# Mutating an antibody Fv against a Novosphingobium cystatin domain-containing protein

Target, from an unclassified Novosphingobium: MRKVIMAIGLALAPPLTAQSVVGGWSEVPGPALASEVGPAARYAVAHLPKPHGKLKTIVGAERQVVAGMNYRMLLVLSDGKRWRVQVWKKLDGTMQLTHFKRVK

Starting Fv, numbered sequentially along each chain: VH: EVQLVESGGGLVQPGGSLRLSCAASGFDLESRYIHWVRQAPGKGLEWVARIWPVFGSTRYADSVKGRFTISADTSKNTAYLQMNSLRAEDTAVYYCAKDENSPNALELAVWGQGTLVTVSS VL: DIQMTQSPSSLSASVGDRVTITCRASQDLSENGKNLLAWYQQKPGKAPKLLIYWADKLESGVPSRFSGSGSGTDFTLTISSLQPEDFATYYCQQMYSLPYTFGQGTKVEIK

Folding the sequences together gives this model.
């Protein structure tokens, strides 16, 4: 029946998309980068396409309230390469790398 | 040498438009917050807007929101402030500024020389 | 908006004097043990110059006679022995939240 299929599909499809909740992006202050953003930055680097360097520097980050928190950040790795990344830290404490791109 | 150079100031009538430029040299503008700060004649400093070009992230003071647009062209290493619907109270020297070594530190370590905008009928 | 109130609005002092300027924020500016406040010096016709960041950190190239102190809502800029080149207007700025507001300024004049 449609309700059973909808319930299963809704559980998989829409948490961020269906909410359309955009809290706007705000700065993570420099003193908070290591403590607040460090785990998400390490998670992002662990899930980047190989080969890549190790995390060297979090240049900066912004956060957005969702169901959990989105972090977007500019990272410098040990090979000198720079990446823009986005990580969703979910309400249950797990993370997902939702965007990554090498930048010049 | 790290520098910011503003240009594009001038005399404009109320309701008019003007575009300011902030040319950066000695660093990649893409990875830094670039701010506009203004100072009306004989008055203090007022933060106006900032951009983080790598994300296209923009923020505005309420006094200019909806009338001013900050942007960047990273291929030209230049930020811009498009000012529309100008009012007499927008008369000021406009400075662009950036942090020293951290985008999120937000301390304004590097300033341009400023460019004067006069809004007068 | 966080209001930033400087005191005094102006002062007259002699070379060699100790000068103290205060800045009060309408809310706590602390984050992870740092106070998100900066001090600037501005001379007539010139852009502001950063002196102090995070309330108490001296910017590179700034003379050691400048120091910052305070926490939370109350901050102080101190010039331990005023020099002729220090006659200027001084501004505090909070960087805790948008909009990044400045104090109204304190003019330091030669007596």
């Amino acid at each position: 029946m449609r309700k059973v299929i909808m319930a299963i599909g809704l559980a998989l499809a829409p948490p961020l998309t269906a909410q359309s909740v955009v809290g706007g992006w705000s700065e993570v202050p420099g003193p908070a980068l290591a403590s607040e953003v460090g785990p998400a930055a390490r998670y992002a680097v662990a899930h980047l396409p190989k080969p890549h360097g190790k995390l060297k520097t979090i240049v900066g980050a912004e956060r957005q309230v969702v169901a959990g928190m989105n972090y977007r950040m500019l990272l410098v790795l040990s090979d000198g390469k720079r990446w823009r990344v986005q990580v969703w830290k979910k309400l249950d404490g797990t993370m997902q790398l939702t965007h990554f791109k090498r930048v010049k | 040498e790290v520098q910011l150079v503003e240009s594009g100031g001038g005399l404009v009538q109320p309701g008019g438009s003007l575009r300011l430029s902030c040319a950066a040299s000695g660093f990649d503008l893409e990875s830094r917050y670039i701010h506009w700060v203004r100072q009306a004649p004989g008055k203090g400093l007022e933060w106006v807007a900032r951009i983080w070009p790598v994300f296209g992230s923009t923020r505005y003071a309420d006094s200019v929101k909806g009338r001013f647009t900050i942007s960047a062209d990273t291929s030209k290493n230049t930020a811009y402030l498009q000012m529309n619907s100008l009012r007499a109270e927008d008369t000021a020297v406009y400075y662009c500024a950036k942090d020293e070594n951290s985008p999120n530190a937000l301390e304004l370590a590097v300033w341009g020389q400023g460019t004067l905008v006069t809004v007068s009928s | 908006d966080i209001q930033m109130t400087q005191s005094p609005s102006s002062l007259s002092a002699s070379v060699g004097d100790r000068v103290t300027i205060t800045c009060r924020a309408s809310q706590d500016l602390s984050e992870n043990g740092k106070n998100l406040l900066a001090w600037y010096q501005q001379k007539p016709g010139k852009a502001p110059k950063l002196l102090i960041y995070w309330a108490d950190k001296l910017e590179s190239g700034v003379p050691s006679r400048f120091s910052g102190s305070g926490s939370g809502t109350d901050f102080t800029l101190t010039i331990s022995s005023l020099q002729p080149e220090d006659f200027a207007t001084y501004y505090c700025q909070q960087m805790y939240s948008l909009p990044y507001t400045f104090g109204q300024g304190t003019k330091v004049e030669i007596k």

All structures and changes in binding described here came from computation, not measurement.

## The heavy CDRs and light CDR1

Round 1 combined heavy Ser57Lys with light Leu36Glu, and predicted engagement with the target faded sharply. Heavy Ser57, in CDR2, had hydrogen-bonded to target Glu62, while light Leu36, in CDR1, had rested against target Pro29 and Pro31. The variant could not be placed reliably. Lysine may have been too long, or glutamate too polar for the proline rings.

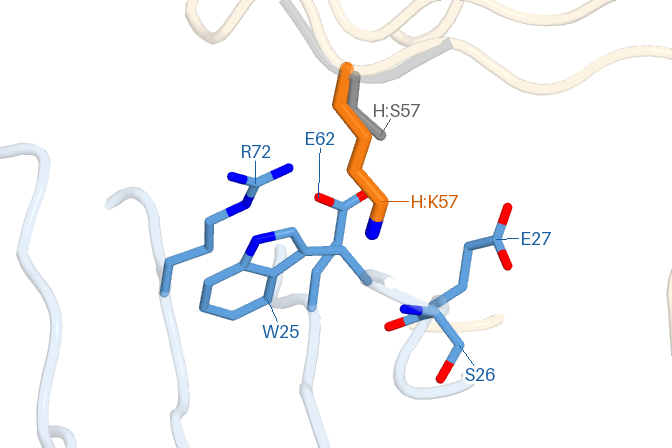
Heavy Ser57Lys laid onto the earlier pose near target Glu62 and Arg72, with the old side chain gray, the new one orange and target residues blue. Here and below, any dashes link polar atoms that lie close in one sampled model; the text counts only contacts that most of the models share.

Round 2 looked at heavy Tyr33Glu, heavy Pro103Phe and light Glu31Asp. The predicted call was reduced binding. Heavy position 33 lost its packing on target Glu27, possibly through charge repulsion, and heavy 103 moved from target Val59 to Lys56. Light 31 left target Pro29 and Ala32 and only grazed Gly30 and Pro31. The shifted binder reached target Lys101 and Lys104 but gave up salt bridges to Arg82 and Glu62.

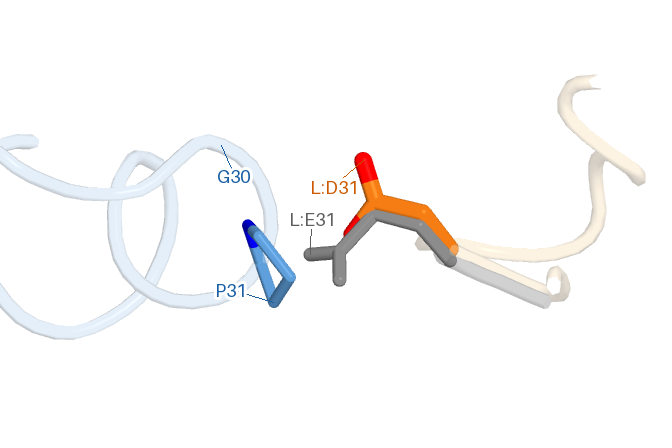
Light Glu31Asp near target Gly30 and Pro31, with the old binder laid onto the new pose.

## Heavy CDR2 and the light-chain loops

In round 3, heavy Phe55Gln appeared to compromise modelled binding severely. The CDR2 ring had lain against target Arg72, Met73 and Arg84, and without it no dependable pose emerged. This lone mutation suggested that the patch needed a broad aromatic face, which can stack against arginines as glutamine cannot.

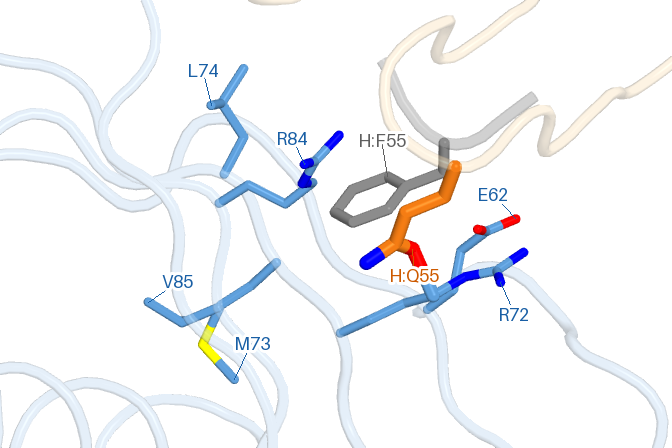
Heavy Phe55Gln beside target Arg72, Met73 and Arg84.

Round 4 paired heavy Ser57His with light Leu98Lys, and computed engagement dropped steeply. Heavy Ser57 had supplied the hydrogen bond to target Glu62, whereas light Leu98, in CDR3, had only brushed target Glu27. With the new placement uncertain, crowding by histidine was plausible but unproven.

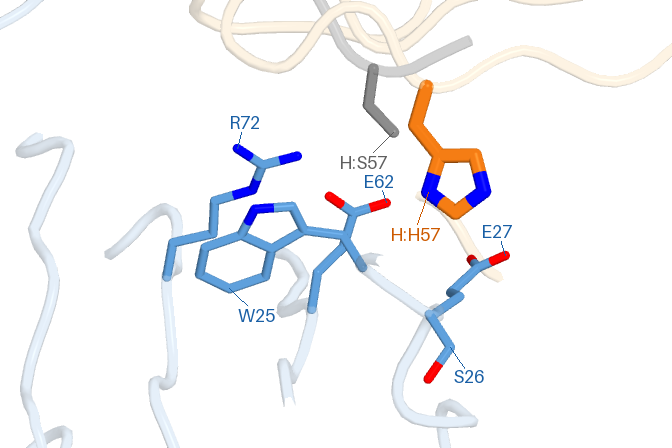
Heavy Ser57His near target Glu27, Glu62 and Arg72.

Round 5 tried light Glu31Lys with light Tyr100Trp, and the prediction was much weaker binding, with no trustworthy pose. Light Glu31 had packed on target Pro29 and Ala32, near the like-charged Glu36. Any relief of that repulsion was apparently not enough. Light Tyr100, in CDR3, had hydrogen-bonded to target Glu27 through a hydroxyl that tryptophan lacks.

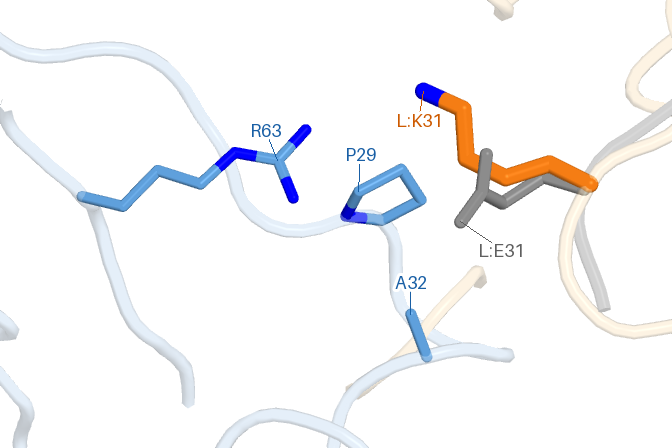
Light Glu31Lys laid onto the earlier pose near target Pro29, Ala32 and Arg63.

## The target strand around Val59 and its surroundings

In round 6, heavy Trp52Phe, Ser102Pro and Asn104Leu appeared to boost modelled binding, and all three were carried forward. Heavy Trp52 had covered target Gly60, Ala61, Glu62 and Leu74; the smaller ring sat on Val59, Gly60 and Leu74. Heavy Pro102, in CDR3, pressed against target Val59, which serine had scarcely reached. Heavy 104 lost its hydrogen bonds to the backbone of target Val28 and Gly30 and kept no stable contact.

The pose shifted, costing salt bridges to target Arg82 and Glu62 but bringing heavy CDR1 onto Leu74 and Lys104. A better hydrophobic fit may have helped, though no single mutation could be credited.

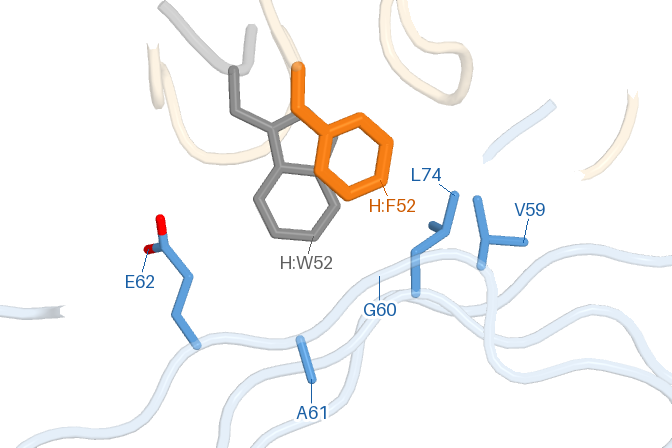
Heavy Trp52Phe beside target Val59, Gly60 and Leu74.

Round 7 introduced heavy Arg32Asp, heavy Ser57Tyr and light Glu31Leu. Predicted engagement fell far below the best design so far, and the pose became unreliable. Heavy Arg32, in CDR1, had packed on target Arg82 despite their shared charge and hydrogen-bonded to the backbone of Lys104, a job aspartate is poorly suited to. Tyrosine added bulk where heavy Ser57 had bonded to target Glu62, and light Glu31 had rested on target Pro31.

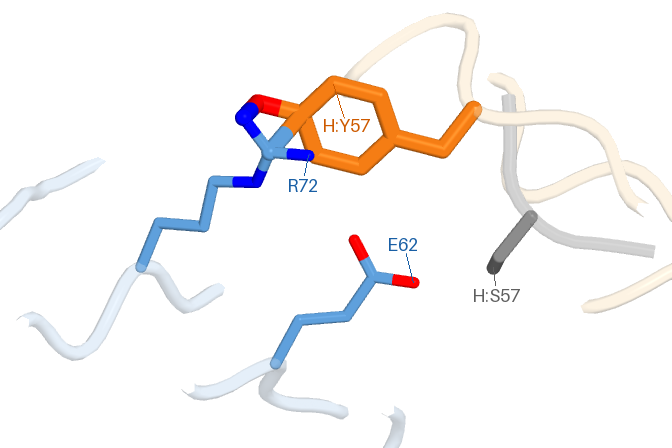
Heavy Ser57Tyr beside target Glu62 and Arg72.

Round 8 examined heavy Tyr33Thr with heavy Asn101Thr, and the predicted verdict was weaker binding. Heavy position 33 lost its packing on target Val59. Heavy 101, in CDR3, picked up that valine but surrendered a hydrogen bond to target Arg82. Heavy Ser31 and Arg32 also lost contacts with target Leu74 and Arg82, suggesting that CDR1 had loosened.

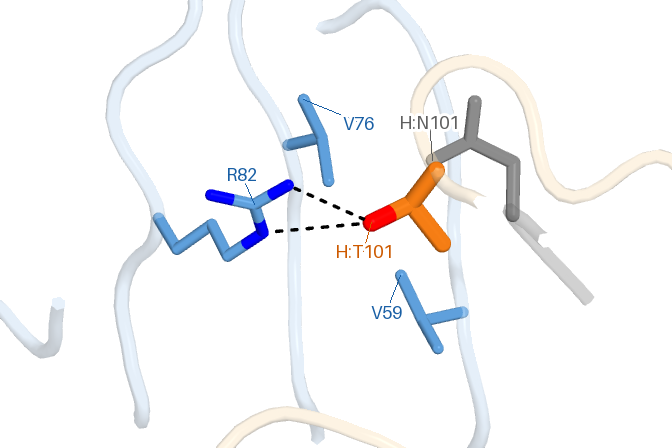
Heavy Asn101Thr near target Val59, Val76 and Arg82.

In round 9, heavy Asp28Glu with heavy Phe52Gly appeared to damage computed binding badly, leaving no credible pose. Heavy Asp28, in CDR1, had leaned on target Lys104, and glutamate kept its charge. Glycine removed the whole ring that had covered target Val59, Gly60 and Leu74, making it the likelier cause, although neither was tested alone.

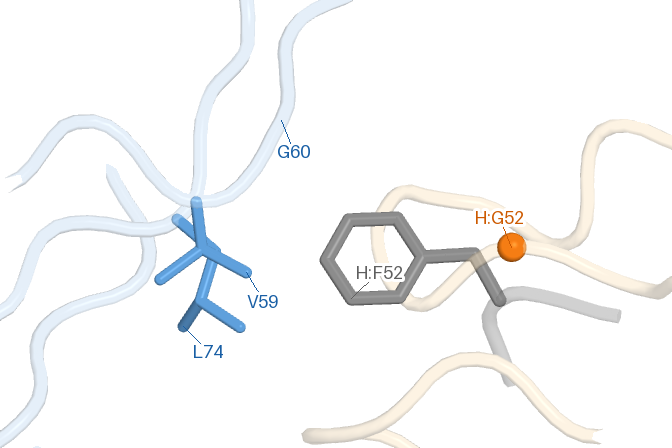
Heavy Phe52Gly beside target Val59, Gly60 and Leu74.

## Heavy CDR1, CDR3 and the target's C-terminal end

Round 10 brought together heavy Asp28Gln, heavy Ser31Gln and light Glu31Trp. Predicted engagement fell heavily, and the binder's position was uncertain. Heavy Ser31 had nestled against target Leu74 and hydrogen-bonded with Arg82 and the backbone of Lys104, a site where glutamine may not have fitted. Heavy Asp28 had touched target Lys104 and light Glu31 target Pro31, so those mutations could also have contributed.

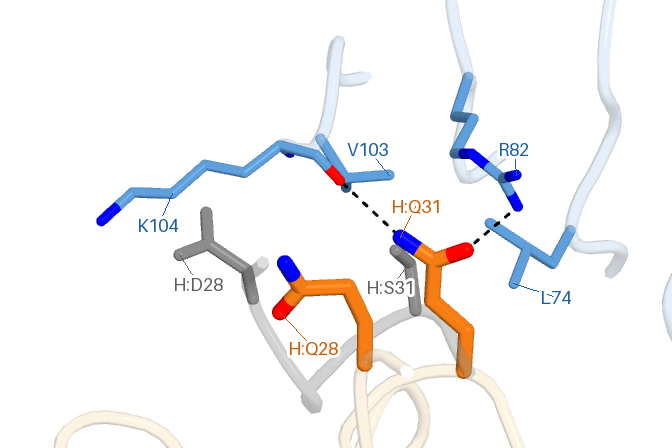
Heavy Ser31Gln and Asp28Gln near target Leu74, Arg82 and Lys104.

Round 11 looked at heavy Asp28Ser with heavy Pro103Arg. The predicted call was enhanced binding, and both joined the best design so far. Serine kept the packing on target Lys104, suggesting that a negative charge was unnecessary there. Heavy 103 exchanged target Val59 for Gly30, at the start of a short helix. These modest contact changes did not explain the gain.

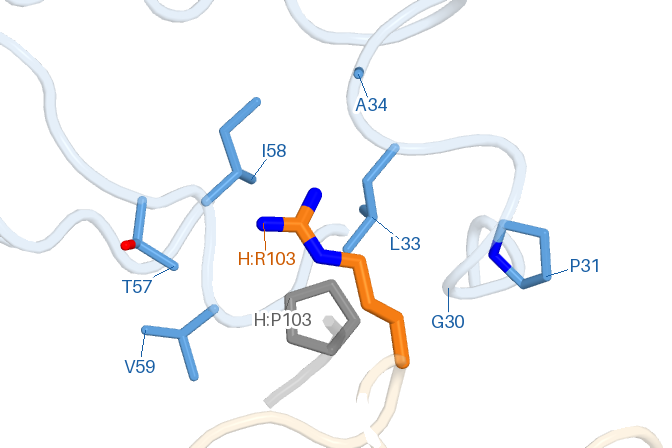
Heavy Pro103Arg near target Gly30, Pro31 and Val59.

In round 12, heavy Ser31Asn alone appeared to weaken modelled binding greatly. Asparagine kept the hydrogen bond to the backbone of target Lys104 and touched Val103, but lost Leu74 and Arg82. Heavy Phe52 also came away from target Val59 and Gly60, while heavy Arg59 gained packing on target Glu27. Even a slightly larger side chain seemed enough to unseat this part of the interface.

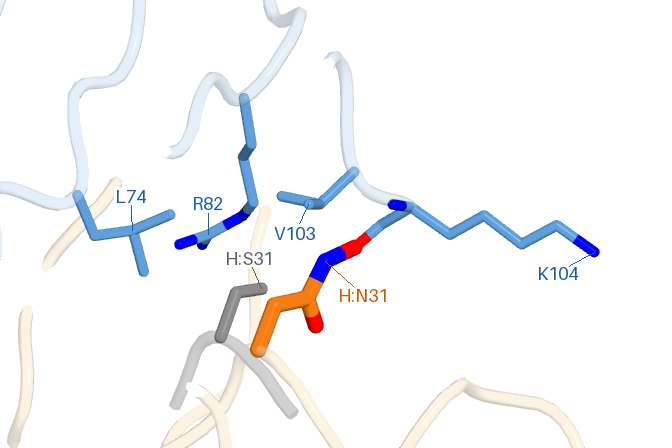
Heavy Ser31Asn among target Leu74, Arg82, Val103 and Lys104.

Round 13 combined heavy Ser31Asp, Arg32Tyr and Asn101Leu. Expected engagement declined sharply, and no convincing pose was found. The first two altered the CDR1 residues that had held target Arg82 and the backbone of Lys104, while heavy Asn101 had by then no lasting contact. Aspartate offered a charge complementary to target Arg82 but, like asparagine, may have been too large.

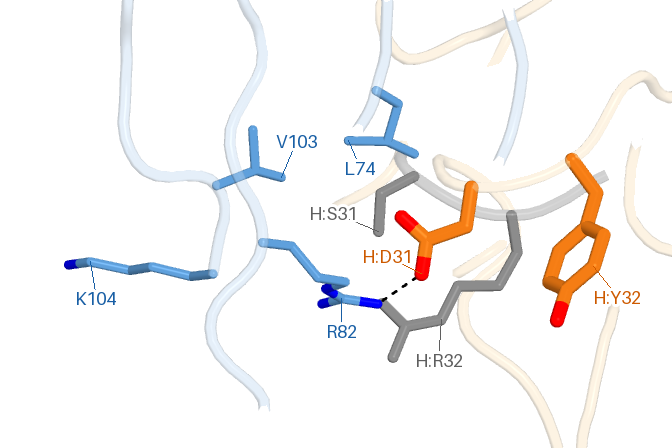
Heavy Ser31Asp and Arg32Tyr near target Leu74, Arg82 and Lys104.

## Heavy CDR3 and CDR2 along the target's strands

Round 14 took heavy Asn101Leu by itself, and the prediction was reduced binding, though less drastically than in round 13. Leucine packed on target Val59 where asparagine had made no stable contact, and heavy Glu30 reached target Val103, but heavy Phe52 lost target Gly60. As with threonine, reaching the valine seemed to come at a cost elsewhere.

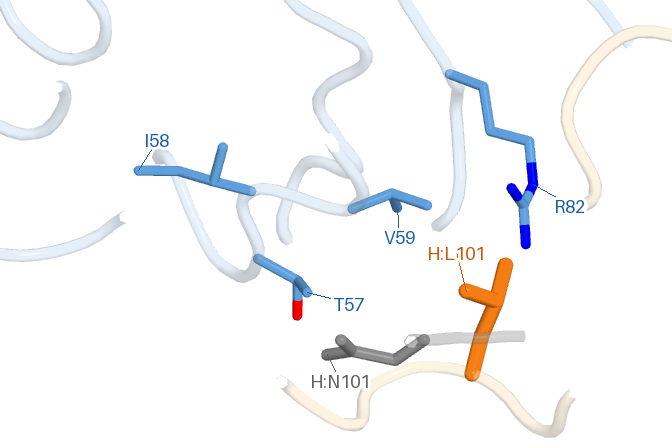
Heavy Asn101Leu near target Thr57, Val59 and Arg82.

In round 15, heavy Ser28Arg with heavy Phe55Trp appeared to set computed binding back severely. Arginine still packed on target Lys104. Tryptophan kept the contacts with target Glu62, Arg72, Met73 and Arg84, added Gly60 and Ala61, and hydrogen-bonded to Glu62; heavy Asn101 also reached target Val59. The richer contacts did not account for the loss. Repulsion between the new arginine and target Lys104 was one possibility, strain from the larger ring another.

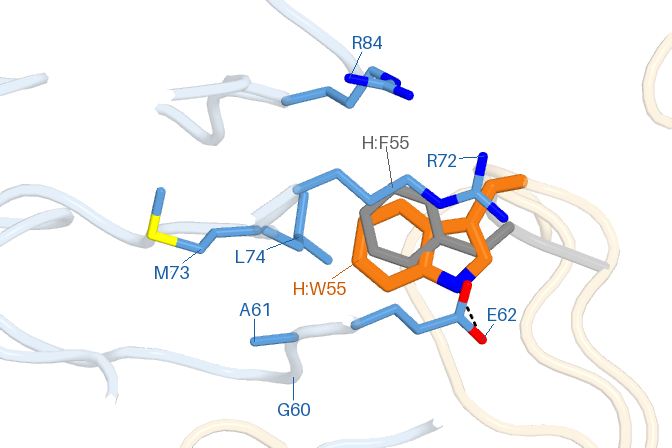
Heavy Phe55Trp against target Glu62, Arg72, Met73 and Arg84.

Round 16 made heavy Asp99Leu, and predicted engagement likely intensified, so the mutation was kept. Neither side chain, at the base of CDR3, made steady contact with the target, yet the pose shifted. Heavy Asn101 gained a hydrogen bond to the backbone of target Val59, and heavy Leu104 settled on Thr57 and Val59. Heavy Tyr33 left target Val59, and heavy Phe52 left Val59 and Gly60. The effect was presumably indirect, perhaps a reshaping of CDR3.

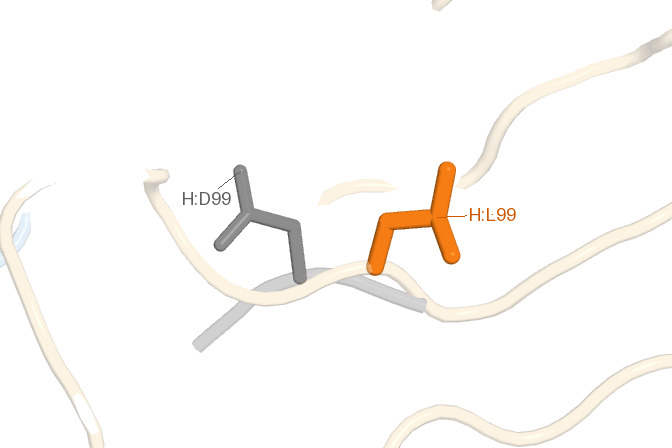
Heavy Asp99Leu, with no target residue close enough to be drawn.

## The whole interface

The best design overall came from round 16 and carried heavy Asp28Ser, Trp52Phe, Asp99Leu, Ser102Pro, Pro103Arg and Asn104Leu, with the light chain unchanged. It was predicted to bind far better than the start, with a confidently modelled interface.

Final sequence: VH: EVQLVESGGGLVQPGGSLRLSCAASGFSLESRYIHWVRQAPGKGLEWVARIFPVFGSTRYADSVKGRFTISADTSKNTAYLQMNSLRAEDTAVYYCAKLENPRLALELAVWGQGTLVTVSS VL: DIQMTQSPSSLSASVGDRVTITCRASQDLSENGKNLLAWYQQKPGKAPKLLIYWADKLESGVPSRFSGSGSGTDFTLTISSLQPEDFATYYCQQMYSLPYTFGQGTKVEIK

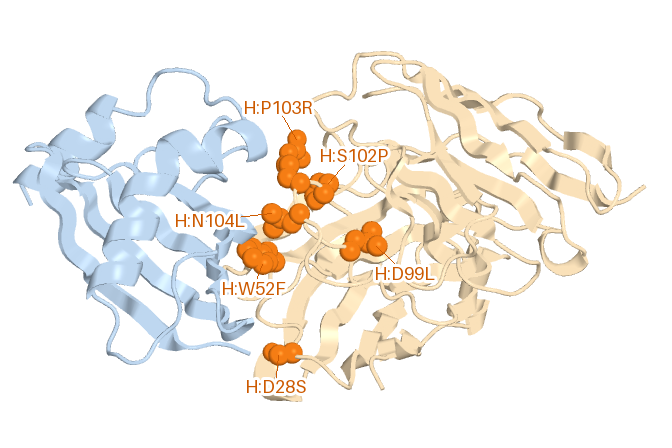
The final complex, with the target pale blue, the binder pale orange and side chains that differ from the start as orange spheres.

The predictions favored a heavy-chain interface with nonpolar side chains on the target's strands. Heavy Phe55 lay across target Glu62, Arg72, Met73 and Arg84, heavy Phe52 covered target Leu74, and heavy Leu104 and Leu106 shared the patch formed by target Thr57, Val59 and Val76. Behind them, leucine was preferred to aspartate at heavy 99.

Polar positions favored small side chains: serine at heavy 31 against target Leu74, Arg82 and Lys104, asparagine at heavy 101 for the Val59 backbone and, less certainly, serine at heavy 57 for Glu62. Heavy Arg32 also held the backbone of target Lys104. Salt bridges, not tested individually, joined heavy Arg50 and Arg59 to target Glu27, heavy Glu30 to target Lys101, and heavy Glu107 to target Arg82.

The clearest things to avoid, in these predictions, were enlarging heavy Ser31, swapping heavy Phe55 for glutamine and putting leucine at heavy 101. Bulk at heavy 57, glycine at heavy 52 and replacements of heavy Arg32, heavy Tyr33 or light Glu31 fared poorly too, but only in combinations. Extra contacts alone did not signal stronger predicted binding.